# Fitting an antibody to a helical Providencia protein

The surface this antibody covers is mostly helical, with a hydrophobic patch of isoleucine and phenylalanine side chains bordered by polar and charged residues. It belongs to our target, a HEAT repeat domain-containing protein from Providencia. The binder is an antibody Fv, made of heavy and light variable domains.

Target sequence: MDKVIVGMLTKLTFRVNDEIKIAAISALGDFKATIEYNDAIIRIIDLCQDPNKEVAVSAINTLSKLSIYFLHSSLPKH

Starting design: VH: EVQLEESGGGLVTPGGSLRLSCAASGYSITLSVMSWVRQTPEKRLEWVAFIIVIIDVSSYPDTVKGRFTISRDDAKNTLYLQMSSLQSEDTAMYYCTRDMAPDRNYWGRGTTLTVSS VL: QAVVTQESALTTSPGETVTLTCRSSTGAVTDGGFANWVQEKPDHLFTGLIGAMGNRFAGVPVRFSGSLIGGKAALTITGAQTEDEAIYFCALSHKLRWVFGGGTKLTVL

Numbering runs sequentially along each chain, without an antibody numbering scheme. Binder residues are labelled heavy or light, and all others belong to the target. At the start, the heavy chain covers I41, I42, I45 and F70, while the light chain meets the stretch from E36 to D39 and the helix carrying K11 and F14.

Each trial mutates the baseline, the best design so far. Every structure and every effect on binding here is a computational prediction, with nothing measured.

## 1. Light G33L

Is light G33L harmful or helpful to the complex?

Result: Neither; it is predicted to be roughly neutral. In CDR-L1, the glycine only grazes K3, whereas leucine rests against Y37 and D39. The added contact brings no clear benefit, and the starting design remains the baseline.

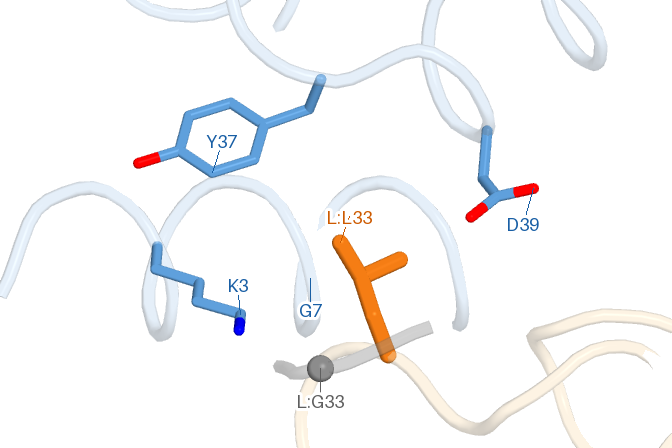
Light G33L near target K3, G7, Y37 and D39, with the old residue gray, the new one orange and target residues blue. Throughout, dashed lines are the polar contacts of just the one model drawn; the discussion ignores those that don't recur across predictions.

## 2. Heavy L31E/I54G/D99L

Would heavy L31E/I54G/D99L disrupt binding?

Result: Yes, predicted binding is severely disrupted. In the baseline, heavy L31 lies against Q49, heavy I54 brushes I45 and L63, and heavy D99 meets I42. The variant changes all three heavy CDRs and cannot be placed reliably on the target, so no single mutation can be blamed. All three are dropped.

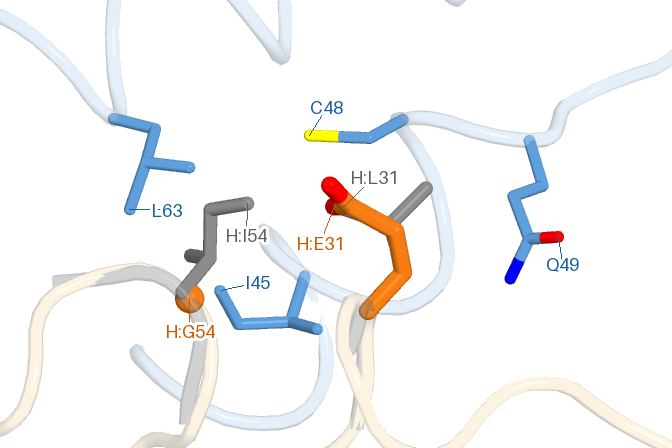
Heavy L31E and I54G laid onto the baseline pose, with target I45, C48, Q49 and L63.

## 3. Light L96Y

Would swapping the baseline for the light L96Y variant improve our hit?

Result: No, it is a large predicted setback. Light L96 in CDR-L3 touches F70 and makes a backbone hydrogen bond to N38. With tyrosine, no dependable binding pose emerges. Its larger, hydroxyl-tipped ring may not fit where the loop sits so close to the target, and leucine stays.

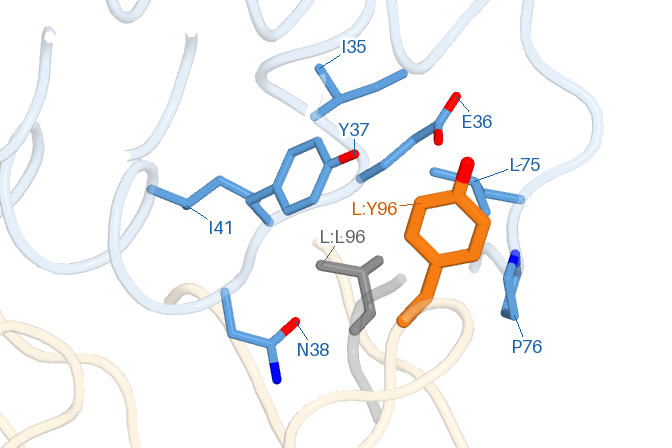
Light L96Y laid onto the baseline pose, with target I35 to N38, I41, L75 and P76.

## 4. Heavy L31I

Should we expect heavy L31I to boost binding?

Result: No, expect no change. Leucine and isoleucine at this CDR-H1 position both lean on Q49. Their similar size and hydrophobicity probably make them interchangeable here, and the baseline is unchanged.

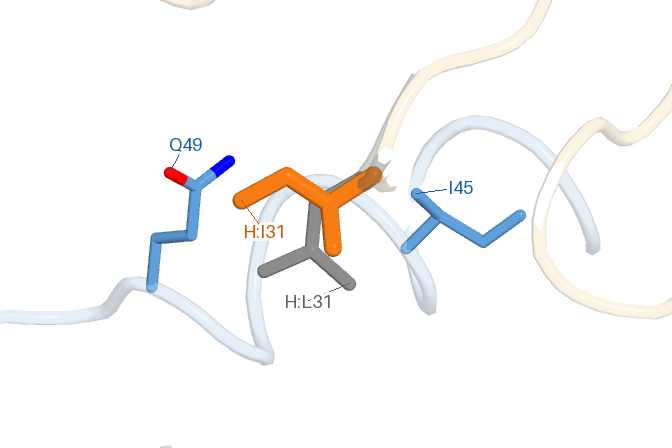
Heavy L31I beside target I45 and Q49.

## 5. Heavy L31N/S58T with light W98S

Does heavy L31N/S58T with light W98S help or harm the complex?

Result: It is predicted to harm it. Beforehand, heavy L31 contacts Q49, heavy S58 skims the tail from P76 to H78, and light W98 lightly touches N38, D39 and I42. The variant's placement is uncertain. Losing leucine or tryptophan removes nonpolar bulk, which might matter, but the effects cannot be separated. The set is discarded.

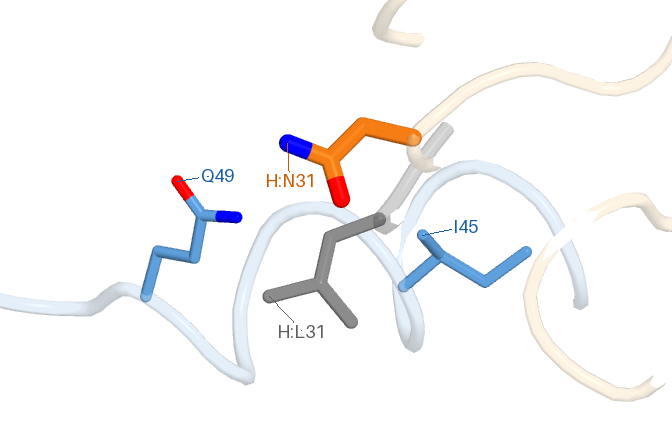
Heavy L31N with target I45 and Q49.

## 6. Heavy V57I with light S93Q/R97A

Would heavy V57I with light S93Q/R97A disrupt binding?

Result: Yes, modelled binding suffers badly. Heavy V57 normally rests on F70, while light S93 contacts N38 and light R97 makes a backbone hydrogen bond to it. The variant has no trustworthy pose. Two mutations around N38 could unsettle CDR-L3, though the heavy mutation may also contribute. The baseline stands.

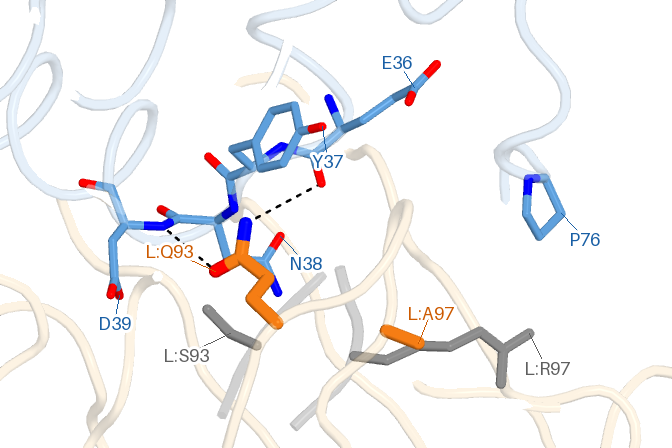
Light S93Q and R97A with target E36 to D39 and P76.

## 7. Heavy S59Y

Would moving to heavy S59Y improve our hit?

Result: No, the prediction is a setback. This CDR-H2 serine only just reaches P76, and the tyrosine variant cannot be positioned with confidence. So marginal a contact does not explain the decline. Serine is retained.

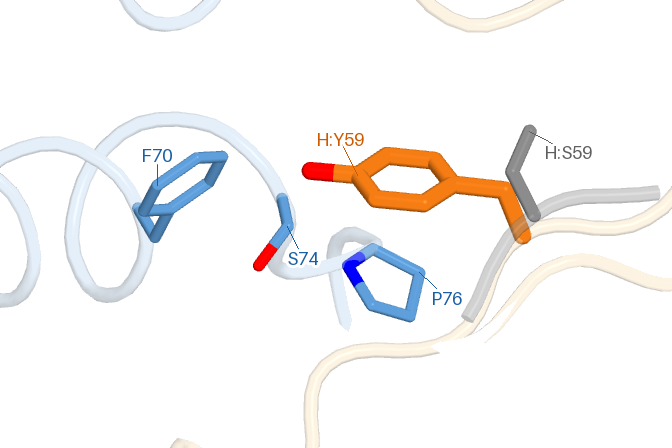
Heavy S59Y with target F70, S74 and P76.

## 8. Heavy M100G

Should we expect a boost in binding from heavy M100G?

Result: Yes, a boost is predicted. The CDR-H3 methionine presses on I42, whereas glycine only grazes I42 and D46, and heavy P102 loses its contact with D46. In exchange, light N36 gains a hydrogen bond to D39 and light W98 settles against N38.

Removing a bulky side chain and freeing the backbone may let the light chain sit more snugly. Heavy M100G joins the baseline.

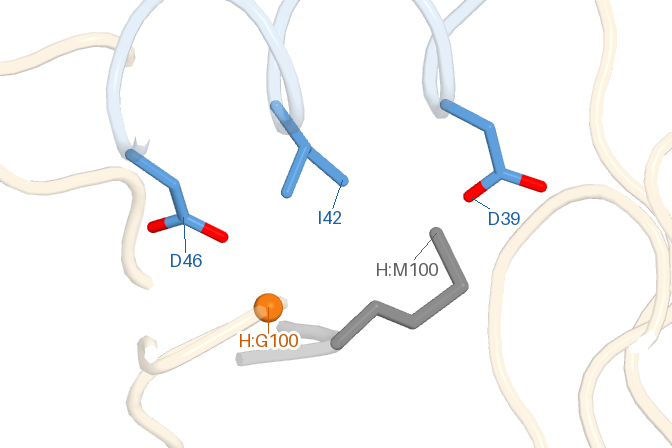
Heavy M100G with target D39, I42 and D46.

## 9. Heavy A101S

Is heavy A101S harmful or helpful to the complex?

Result: Neither; the computed effect is about neutral. Alanine and serine in this CDR-H3 position both make only glancing contact with D46. The added hydroxyl appears to find no steady partner, and the mutation is not kept.

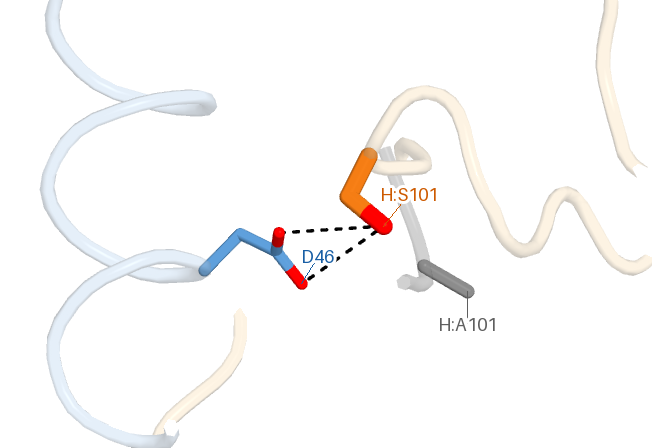
Heavy A101S beside target D46.

## 10. Heavy F50Y

Would heavy F50Y disrupt binding?

Result: Yes, binding is predicted to weaken. The CDR-H2 phenylalanine brushes N38 and I42, and tyrosine sits more firmly against N38. However, light N36 loses its hydrogen bond to D39, light W98 its contact with N38, and light N55 its contact with F14. The extra polar group may nudge the light chain out of place. Phenylalanine stays.

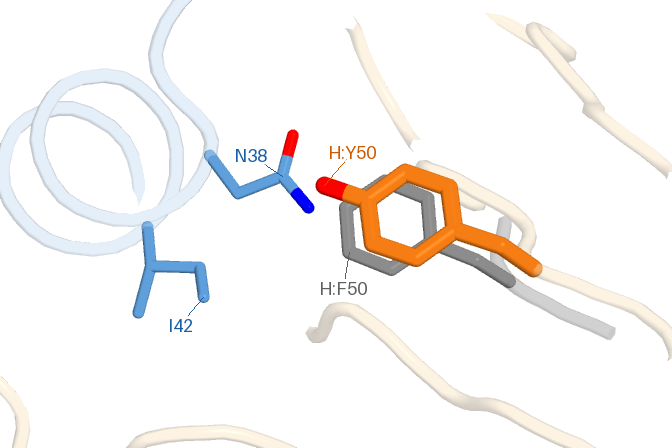
Heavy F50Y with target N38 and I42.

## 11. Heavy A101S with light N55E/H94S

Would swapping in heavy A101S with light N55E/H94S improve our hit?

Result: No, it is a modelled setback. Heavy S101 still skims D46, and light E55 keeps the contact with F14. Light H94S, though, trades contact with Y37 for a faint touch on E36. Heavy P102 regains D46, while light N36 loses its bond to D39.

Since heavy A101S alone is neutral, suspicion falls on the light mutations, without singling out either. None is carried forward.

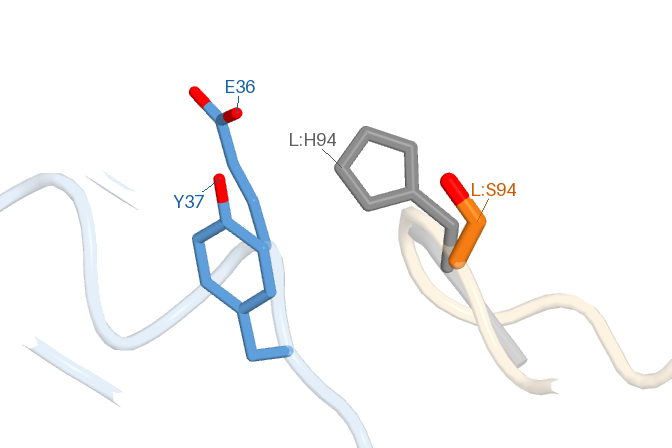
Light H94S with target E36 and Y37.

## 12. Heavy S59D with light D31E/M53K

Should we expect heavy S59D with light D31E/M53K to boost binding?

Result: No, expect a steep decline. Light M53 lies against G7, T10 and K11, but lysine instead forms a salt bridge with D39. Light D31E gives up a slight touch on G7, and heavy S59D begins to graze H72 and S74.

The binder shifts, gaining contacts with I35, I41 and I60 but separating heavy V33 from I42, heavy I52 from I41 and heavy I55 from S67. A new salt bridge apparently cannot make up for the disturbed packing, and the baseline holds.

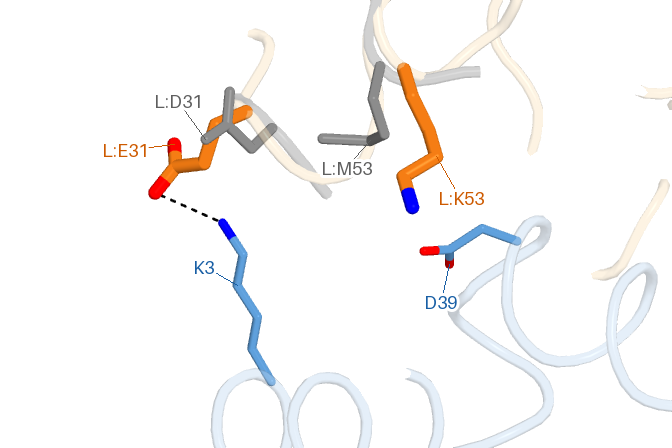
Light M53K and D31E with target K3 and D39, the old binder laid onto the new pose.

## 13. Heavy S58T

Does heavy S58T help or harm the complex?

Result: Neither; predicted binding is about the same. Serine skims P76, K77 and H78, while threonine makes no lasting contact. This touch on the target's tail seems dispensable, and the baseline keeps its serine.

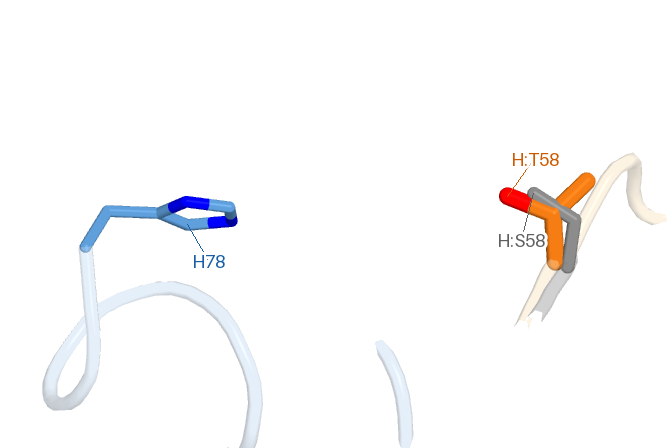
Heavy S58T with target H78.

## 14. Heavy S59K/G100S with light N55S

Would heavy S59K/G100S with light N55S disrupt binding?

Result: Yes, a major disruption is predicted. Heavy position 59 has no steady contact before or after. Heavy G100S goes from grazing I42 and D46 to resting on I45, and light N55S loosens the contact with F14. The result fits a preference for glycine at heavy position 100, but either other mutation could be responsible. All are dropped.

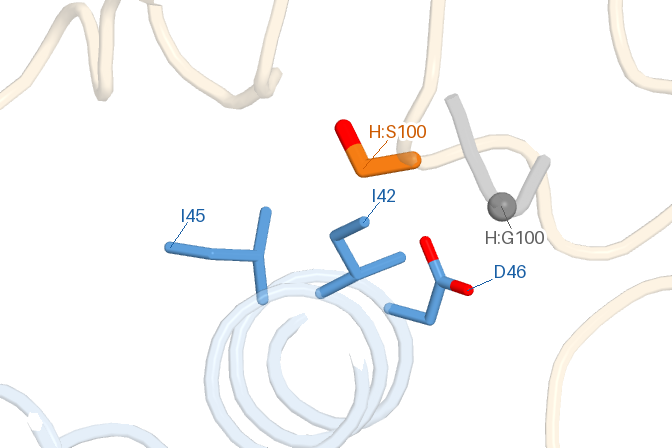
Heavy G100S with target I42, I45 and D46.

## 15. Heavy F50K

Would replacing the baseline with the heavy F50K variant improve our hit?

Result: No, the computed setback is large. Where phenylalanine lightly touches N38 and I42, lysine lies against N38 and hydrogen bonds to it. Heavy P102 regains D46, but light N36 loses its bond to D39 and light L96 comes off F70.

As with tyrosine, a more polar residue here engages N38 while light chain contacts disappear. Partly burying a charge may add to the cost. Phenylalanine stays again.

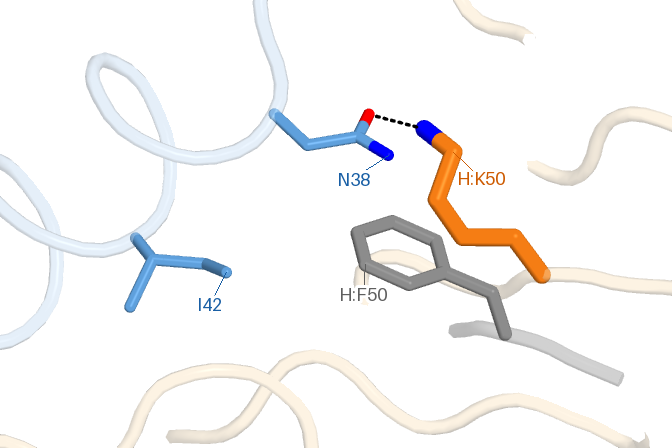
Heavy F50K with target N38 and I42.

## 16. Heavy D99H/A101S with light G54D

Should we expect heavy D99H/A101S with light G54D to boost binding?

Result: Yes, a boost is expected. Heavy H99 keeps the contact with I42. Heavy A101S goes from brushing D46 to touching F14 and making backbone hydrogen bonds with R43 and D46. In CDR-L2, light G54D turns a position with no steady contact into a salt bridge with K11. Light M53 loses its contact with K11, and light H94 gains one with E36.

The new charge pair may help, as may removing an aspartate from a loop facing an acidic helix. Heavy A101S is neutral alone, so its new bonds probably depend on its companions. The three enter the baseline together.

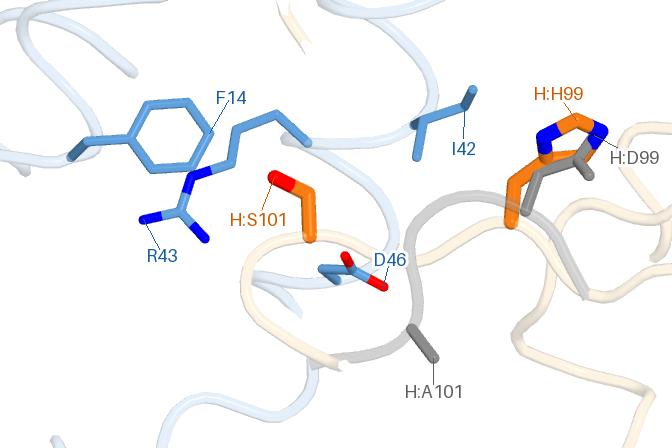
Heavy A101S and D99H with target F14, I42, R43 and D46, the old binder laid onto the new pose.

## What this target wants

The best design carries heavy D99H/M100G/A101S and light G54D. It is predicted to bind far better than the starting design, and its interface is modelled with confidence.

Final design: VH: EVQLEESGGGLVTPGGSLRLSCAASGYSITLSVMSWVRQTPEKRLEWVAFIIVIIDVSSYPDTVKGRFTISRDDAKNTLYLQMSSLQSEDTAMYYCTRHGSPDRNYWGRGTTLTVSS VL: QAVVTQESALTTSPGETVTLTCRSSTGAVTDGGFANWVQEKPDHLFTGLIGAMDNRFAGVPVRFSGSLIGGKAALTITGAQTEDEAIYFCALSHKLRWVFGGGTKLTVL

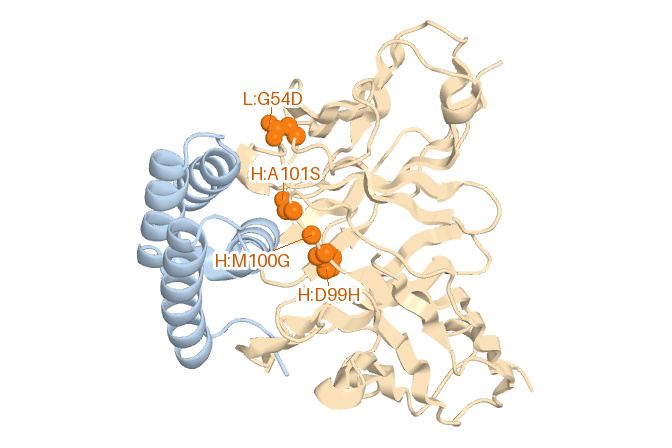
The final complex, with the target pale blue, the binder pale orange and side chains that differ from the start as orange spheres.

The predictions favor aliphatic side chains at heavy V33, I52, I55 and V57, covering the target's I41, I42, I45 and F70. Beside them, CDR-L3 holds E36 and N38 through backbone hydrogen bonds, with light H94 on Y37, light L96 on F70 and light W98 on N38 and I42. The amide of light N36 bonds to D39, a link missing from several poorer variants.

In CDR-H3, they favor glycine at heavy position 100. The flanking histidine and serine are supported as a set with light D54, which joins light D31 in offering negative charge to K11.

The predictions argue against tyrosine at light 96 or heavy 59, and against tyrosine or lysine in place of heavy F50. Above all, they discourage gaining one local contact at the expense of the way both chains sit on the target.